User: How does this 88-residue minibinder sit on its target, an RNase H family protein from the Rhizobium/Agrobacterium group?

Starting design: EEEEEEEEEEEELKKEAFDTVLNMIAMGDDDELREFIIKHRKKYGKRYVVRLLRKMARKLFKDGDISRKTLRNALRRLRRIARKIRRQ

Target: MPSIQQSPVHQPHRSTADLKQVTPGLVTLFCDVSFCPNTGAAGYGAWYRADDMEKGKFFGEAIPVSCRSSNDAEFWGLAMAMRHVSKVLAEKVTTVVLQCDNIAALSWMREFHPNAAAVGEHHLTHDIPPPPKTYPRAMATAVGMVRAMEPSVRVWLKHVKGHSKSKSARSWVNGKCDRLAREYMVARRGLRRV

Structure prediction before any mutation:
């Protein structure tokens, strides 16, 4: 397993003119989720790339709760993926381009994140269904994670559709994230032998 | 009115160009960049389309979203891709 490449130096942000912008951090983050409706097990697979990285990095994890829907699972995945990126990139992140194919999860991210906005013509809040009555309680930890995120970090929400016809870098990233998500969901599901 | 319709179309093009540049920088997605230039070169001309893409990359830099190194790499990559596409 390749280790996570740590940045060799954390550079504190300064209020002096250009020192604050010495390492601006545009980070692209794509997240996909796999959800098993019979068990509620879920996992996410994700990929990020900061603008100073030569190659992006895959990561993922099982969702630590039983989810009630794929939308809940996807929002959990976004929250966990964003938290991971915040930890590994720390003070280098100024903007995150958050990508996924689930409009409801992006809309909840827009609702709860202190500095999220849609990129381009993606109008996510107008299409958000009402939240389930139990959603806030079941999702309280994920919502809390999102609300506590650094407000100076801008999040640009981007809905992406699956274009699996061409062999693009996006298609390869999407496929790997989908496989990781499924592997983590299956691993979580296996813990429930009952 | 015809002027309002042209303004709407140009604003839409700018939004699409910005999104395309983000994808090139973030994902290394040359296919979407190539398709964008091919899609719009007939109506607007290749030179204009490429200049618009450069403008979007420079906007990201001026707004503090990307580093100077990232801007240089993006502009170099854009030039390489644009050279492979016919003007018409």

Reply: Its first helix lies across the target's strands. Binder Phe18 rests on target Trp156, Leu22 on target Leu26, Val97 and Trp156, and Met27 on target Trp47, Arg170 and Val173. Binder Asp19 and Glu32 form salt bridges with target Lys158 and Arg170, and the loop after the third helix adds further contacts. All structures and binding changes here are computational predictions, not experimental observations. Each variant is compared with the template, the best design so far.

User: What do Phe18Tyr and Asp65Arg do to the binder?

Reply: The modelled interaction gets weaker. Tyrosine adds a hydroxyl to the ring against target Trp156, while arginine reverses the charge of a loop residue paired with target Arg154. Either could be unfavorable, but the variant cannot be placed reliably, and neither replacement is kept.

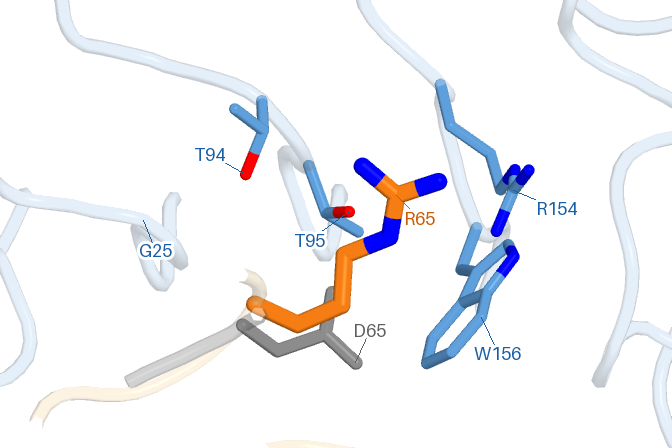
Asp65Arg is shown with the old side chain gray, the new one orange, and target residues including Thr95, Arg154 and Trp156 blue. Only one of the repeated predictions is pictured each time, with dashes for its possible hydrogen bonds; only those that persist from model to model count as bonds in the text.

User: And Gly64Asp?

Reply: The modelled interaction is about the same. This loop glycine only grazes target Pro24 and Thr94, and aspartate only grazes Thr94, so little is exchanged. The template stays.

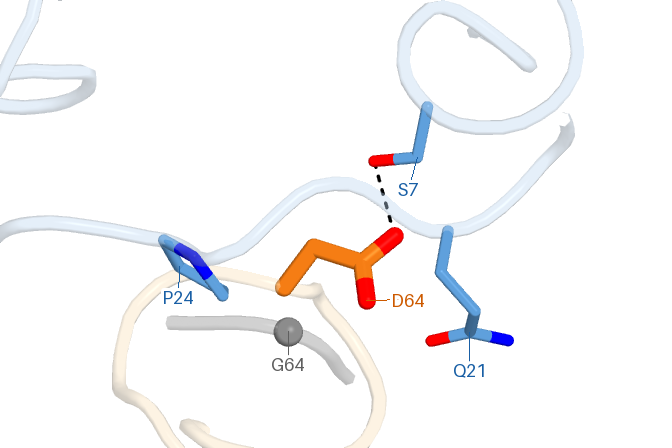
Gly64Asp appears with target Ser7, Gln21 and Pro24.

User: What about Leu22Phe?

Reply: This variant is less likely to bind, by the model. Leucine nestles among target Leu26, Val97 and Trp156. A larger, rigid ring may not fit there, though no dependable structure confirms that.

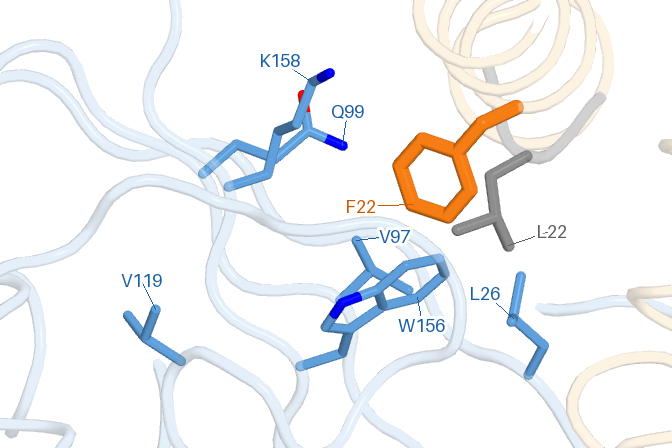
Leu22Phe is shown among target Leu26, Val97 and Trp156.

User: Met27Lys with Leu60Tyr?

Reply: Together they weaken the modelled interaction and leave the binder's placement uncertain. Lysine brings charge where methionine meets target Trp47, Arg170 and Val173, and tyrosine enlarges a third-helix residue touching target Trp156. Either could be responsible.

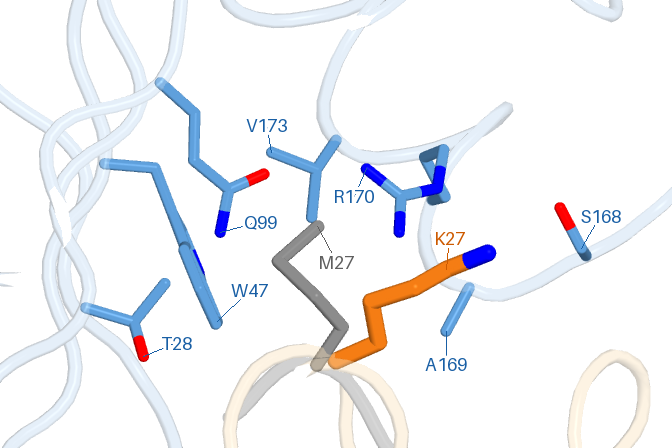
Met27Lys, overlaid on the template's pose, is shown near target Trp47, Arg170 and Val173.

User: How about Phe18Met and Asp29Arg?

Reply: Binding becomes less likely, by the model, with no trustworthy arrangement. Methionine removes the ring lying on target Trp156, and arginine puts positive charge in a loop that skims target Ser168 and Arg170. Their effects cannot be separated.

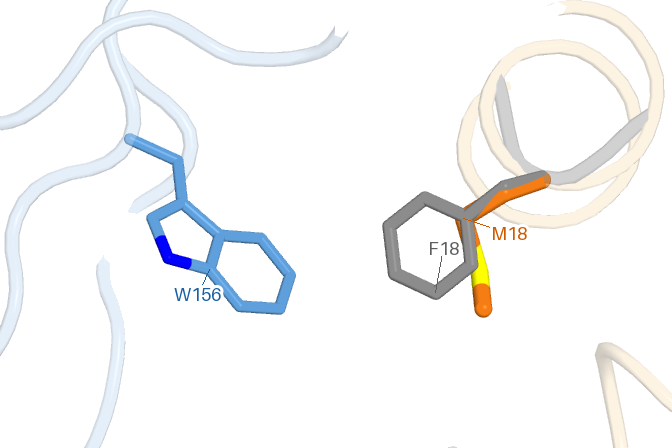
Phe18Met, overlaid on the template's pose, is shown beside target Trp156.

User: Ala26Pro and Ser67Val?

Reply: The modelled interaction weakens. Binder Ala26 touches target Thr28, and binder Ser67 has a backbone hydrogen bond with target Asp51. Proline lacks an amide hydrogen and might distort the first helix, but valine may also contribute, and the new contacts are uncertain.

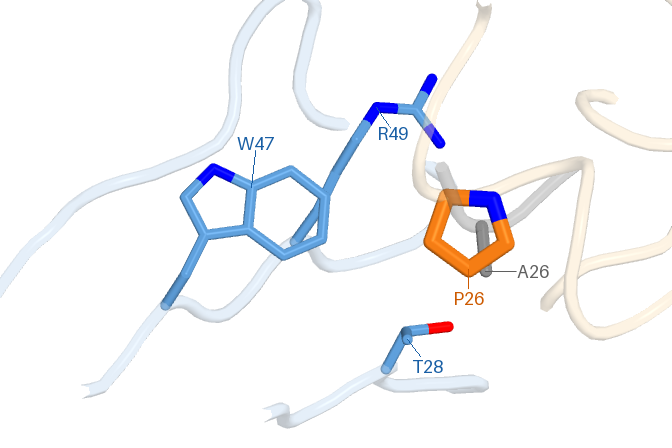
Ala26Pro, overlaid on the template's pose, is shown with target Thr28, Trp47 and Arg49.

User: What does Glu12Asn do?

Reply: It leaves the modelled interaction essentially unchanged, and is not adopted. Neither side chain at this first-helix position makes lasting contact with the target. Elsewhere, binder Asp65 loses hydrogen bonds to target Leu26 and Thr95, and binder Ser67 loses its bond to target Asp51, which suggests that these contribute little.

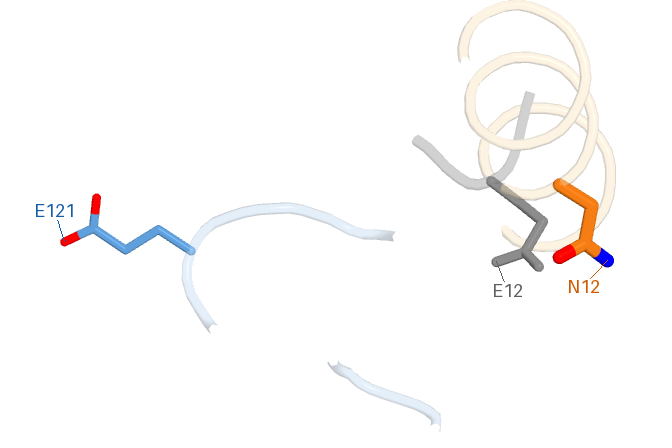
Glu12Asn appears with target Glu121.

User: And Phe18Val?

Reply: By the model, this variant is less likely to bind. Short, branched valine probably cannot cover target Trp156 as the phenyl ring does, although the prediction gives no reliable geometry.

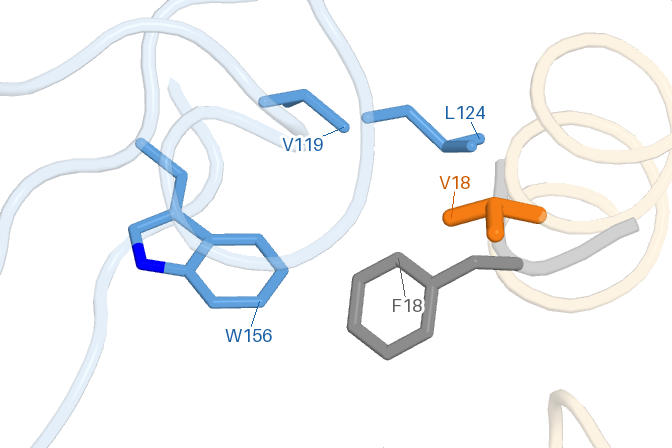
Phe18Val is shown with target Val119, Leu124 and Trp156.

User: What about Asp65Val?

Reply: The modelled interaction gets much stronger, and this variant becomes the template. Aspartate has a salt bridge with target Arg154, hydrogen bonds with Thr95 and the Leu26 backbone, and contact with Trp156. Valine instead settles against target Leu26, Thr95 and Trp156. Binder Lys59 also reaches target His122, while binder Ser67 and Thr70 lose hydrogen bonds to target Asp51. This largely nonpolar patch seems to prefer a hydrophobic side chain to a charged one that must shed water.

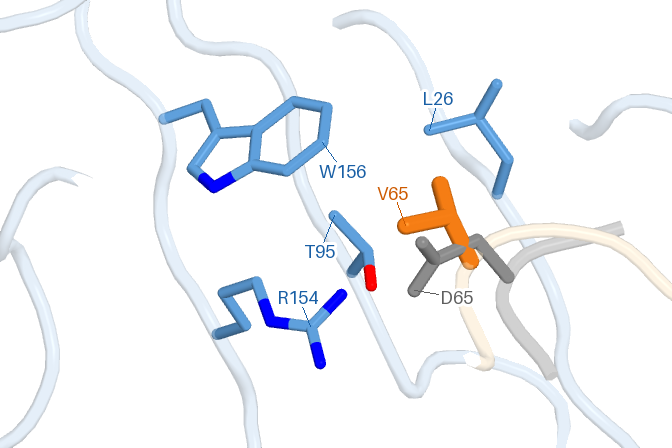
Asp65Val is shown with target Leu26, Thr95, Arg154 and Trp156.

User: And Val65Gln?

Reply: Binding is far less likely, by the model. Glutamine hydrogen-bonds to target Thr95 and still touches Trp156, but gives up the packing against Leu26, and binder Lys59 leaves target His122. A polar bond apparently cannot replace the nonpolar fit, so valine stays.

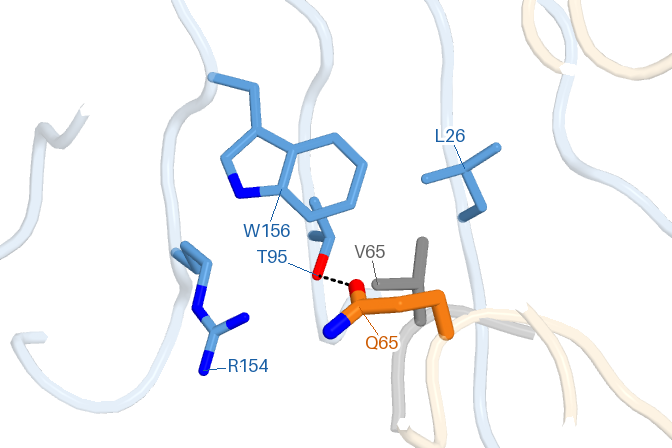
Val65Gln is shown with target Leu26, Thr95, Arg154 and Trp156.

User: Phe18Met together with Leu22Phe?

Reply: The modelled interaction becomes much weaker, and the complex has no credible arrangement. In this template, binder Phe18 touches target His122 and Trp156, and binder Leu22 touches target Leu26, Val97, Leu124 and Trp156. Both replacements are hydrophobic, so shape probably matters here too.

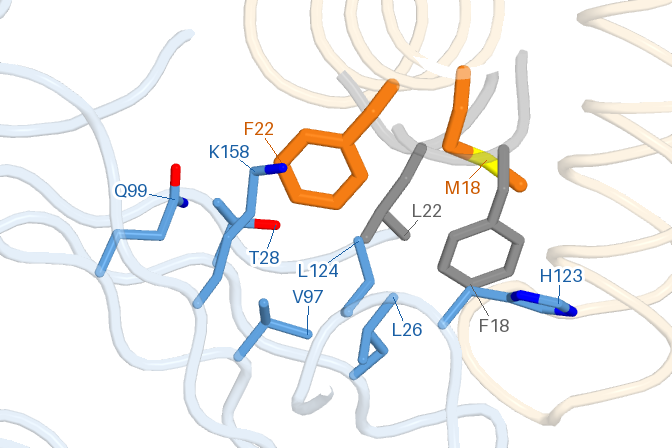
Leu22Phe and Phe18Met appear with target Leu26, Val97, His123 and Leu124.

User: How does Phe18Leu fare?

Reply: It weakens the modelled interaction. The ring's contacts with target His122 and Trp156 disappear, and leucine finds no consistent partner. As with valine, an aliphatic side chain seems a poor substitute for a flat aromatic face.

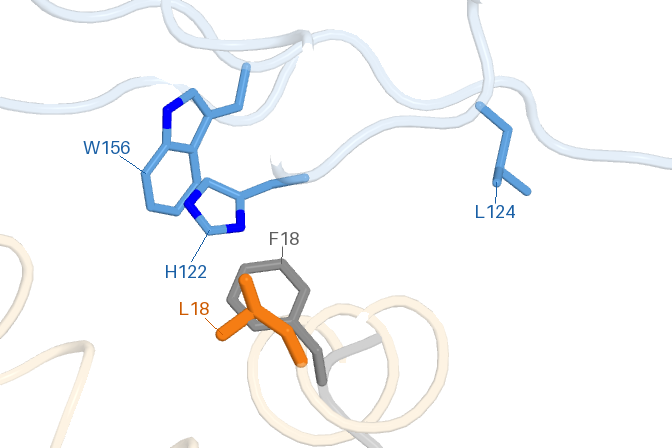
Phe18Leu is shown with target His122, Leu124 and Trp156.

User: Met27Val and Gly64Thr?

Reply: The pair makes binding less likely, by the model. Methionine spans target Trp47, Ala169 and Arg170, whereas valine reaches only Trp47. Threonine gains a hydrogen bond to target Arg154, and binder Lys59 loses target His122. The shorter reach may outweigh the new bond, but neither replacement is tested alone.

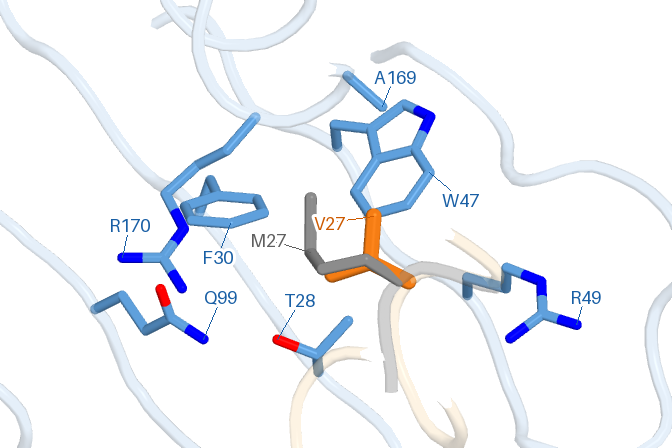
Met27Val appears with target Trp47, Ala169 and Arg170.

User: What about Glu11Asp and Asp29Asn?

Reply: The modelled interaction holds about level, so the template stays. Binder position 11 has no stable target contact either way. Binder Asp29 touches target Ala169 and hydrogen-bonds to its backbone, while asparagine merely brushes it, so that bond looks dispensable.

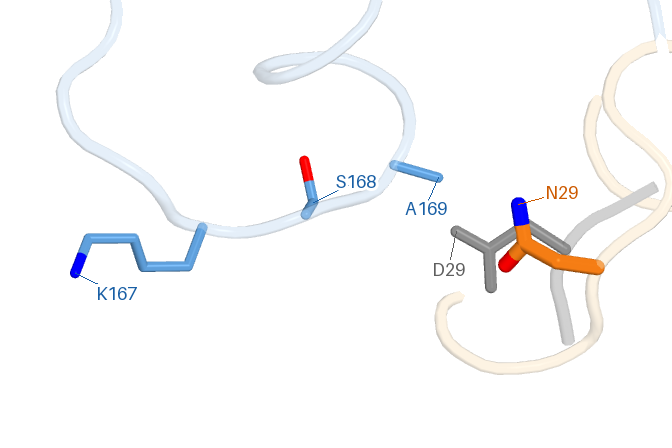
Asp29Asn is shown with target Lys167, Ser168 and Ala169.

User: Ala26Gly with Asp63Met?

Reply: The modelled interaction strengthens, and both replacements enter the template. Glycine trades alanine's packing against target Thr28 for a backbone hydrogen bond, keeping the one to Arg49. Methionine, in the third helix, retains a backbone bond to target Arg154 and adds contact with Trp156. Binder Ile25 now touches target Leu26, though binder Asp29 loses its bond to target Ala169 and binder Lys59 leaves target His122. A closer helix approach or more nonpolar cover could explain the gain; neither replacement can take sole credit.

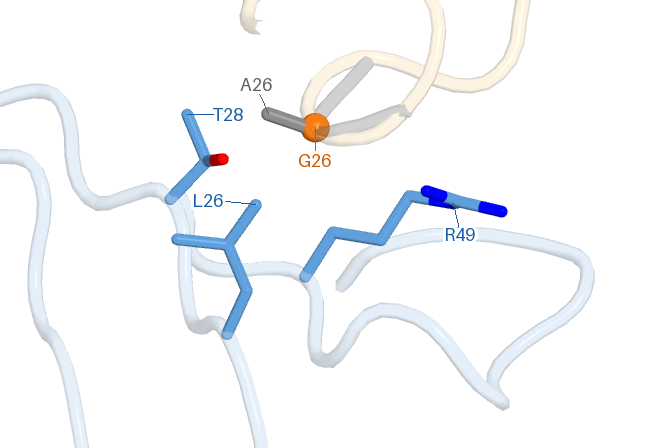
Ala26Gly appears with target Leu26, Thr28 and Arg49.

User: And Met27Phe with Thr70Glu?

Reply: This variant is less likely to bind, by the model. Phenylalanine keeps methionine's partners and adds target Thr28 and Gln99, but binder Asn23 loses its hydrogen bond to target Arg170. In the fourth helix, glutamate replaces threonine's hydrogen bond to target Asp51 with a nearby negative charge. Repulsion is a plausible cause, though the ring may contribute.

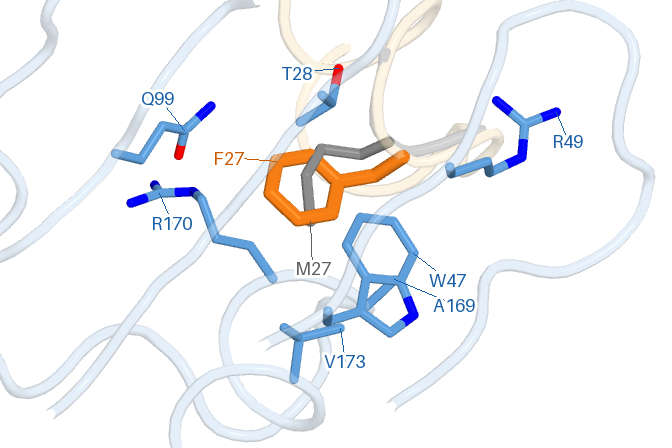
Met27Phe is shown with target Thr28, Trp47, Gln99, Arg170 and Val173.

User: Which design is best overall?

Reply: The one carrying Ala26Gly, Asp63Met and Asp65Val. Its modelled interaction is much stronger than the starting design's, and its interface is confidently predicted.

Final design: EEEEEEEEEEEELKKEAFDTVLNMIGMGDDDELREFIIKHRKKYGKRYVVRLLRKMARKLFKMGVISRKTLRNALRRLRRIARKIRRQ

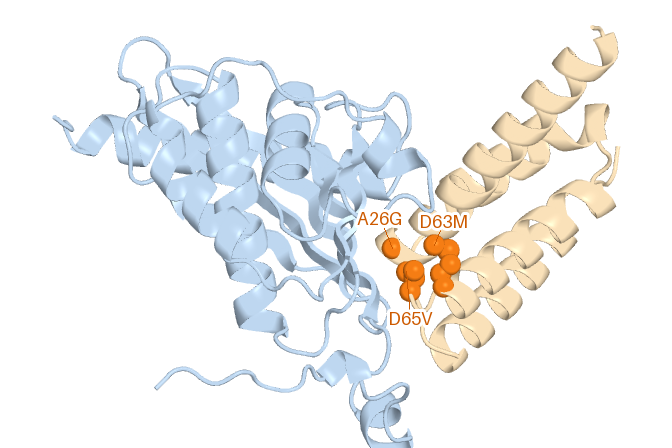
The final complex shows the target in pale blue and the binder in pale orange, with side chains that differ from the start as orange spheres.

User: What does this target want from a binder?

Reply: The predictions favor well-fitted nonpolar cover over target Leu26, Val97 and Trp156. On the binder, that means a phenyl ring at 18, leucine at 22 and, most clearly, hydrophobic valine at 65, supported by Leu60 and Ile66. They also favor Gly26 and Met63 as a pair, and retain long, flexible Met27 against target Trp47, with neutral, polar Asn23 and Thr70 bonding to target Arg170 and Asp51.

They disfavor aliphatic replacements at binder position 18, a ring at 22, and aspartate or glutamine at 65. Proline at 26, lysine, valine or phenylalanine at 27, and glutamate at 70 also look unpromising, though that evidence comes only from paired replacements.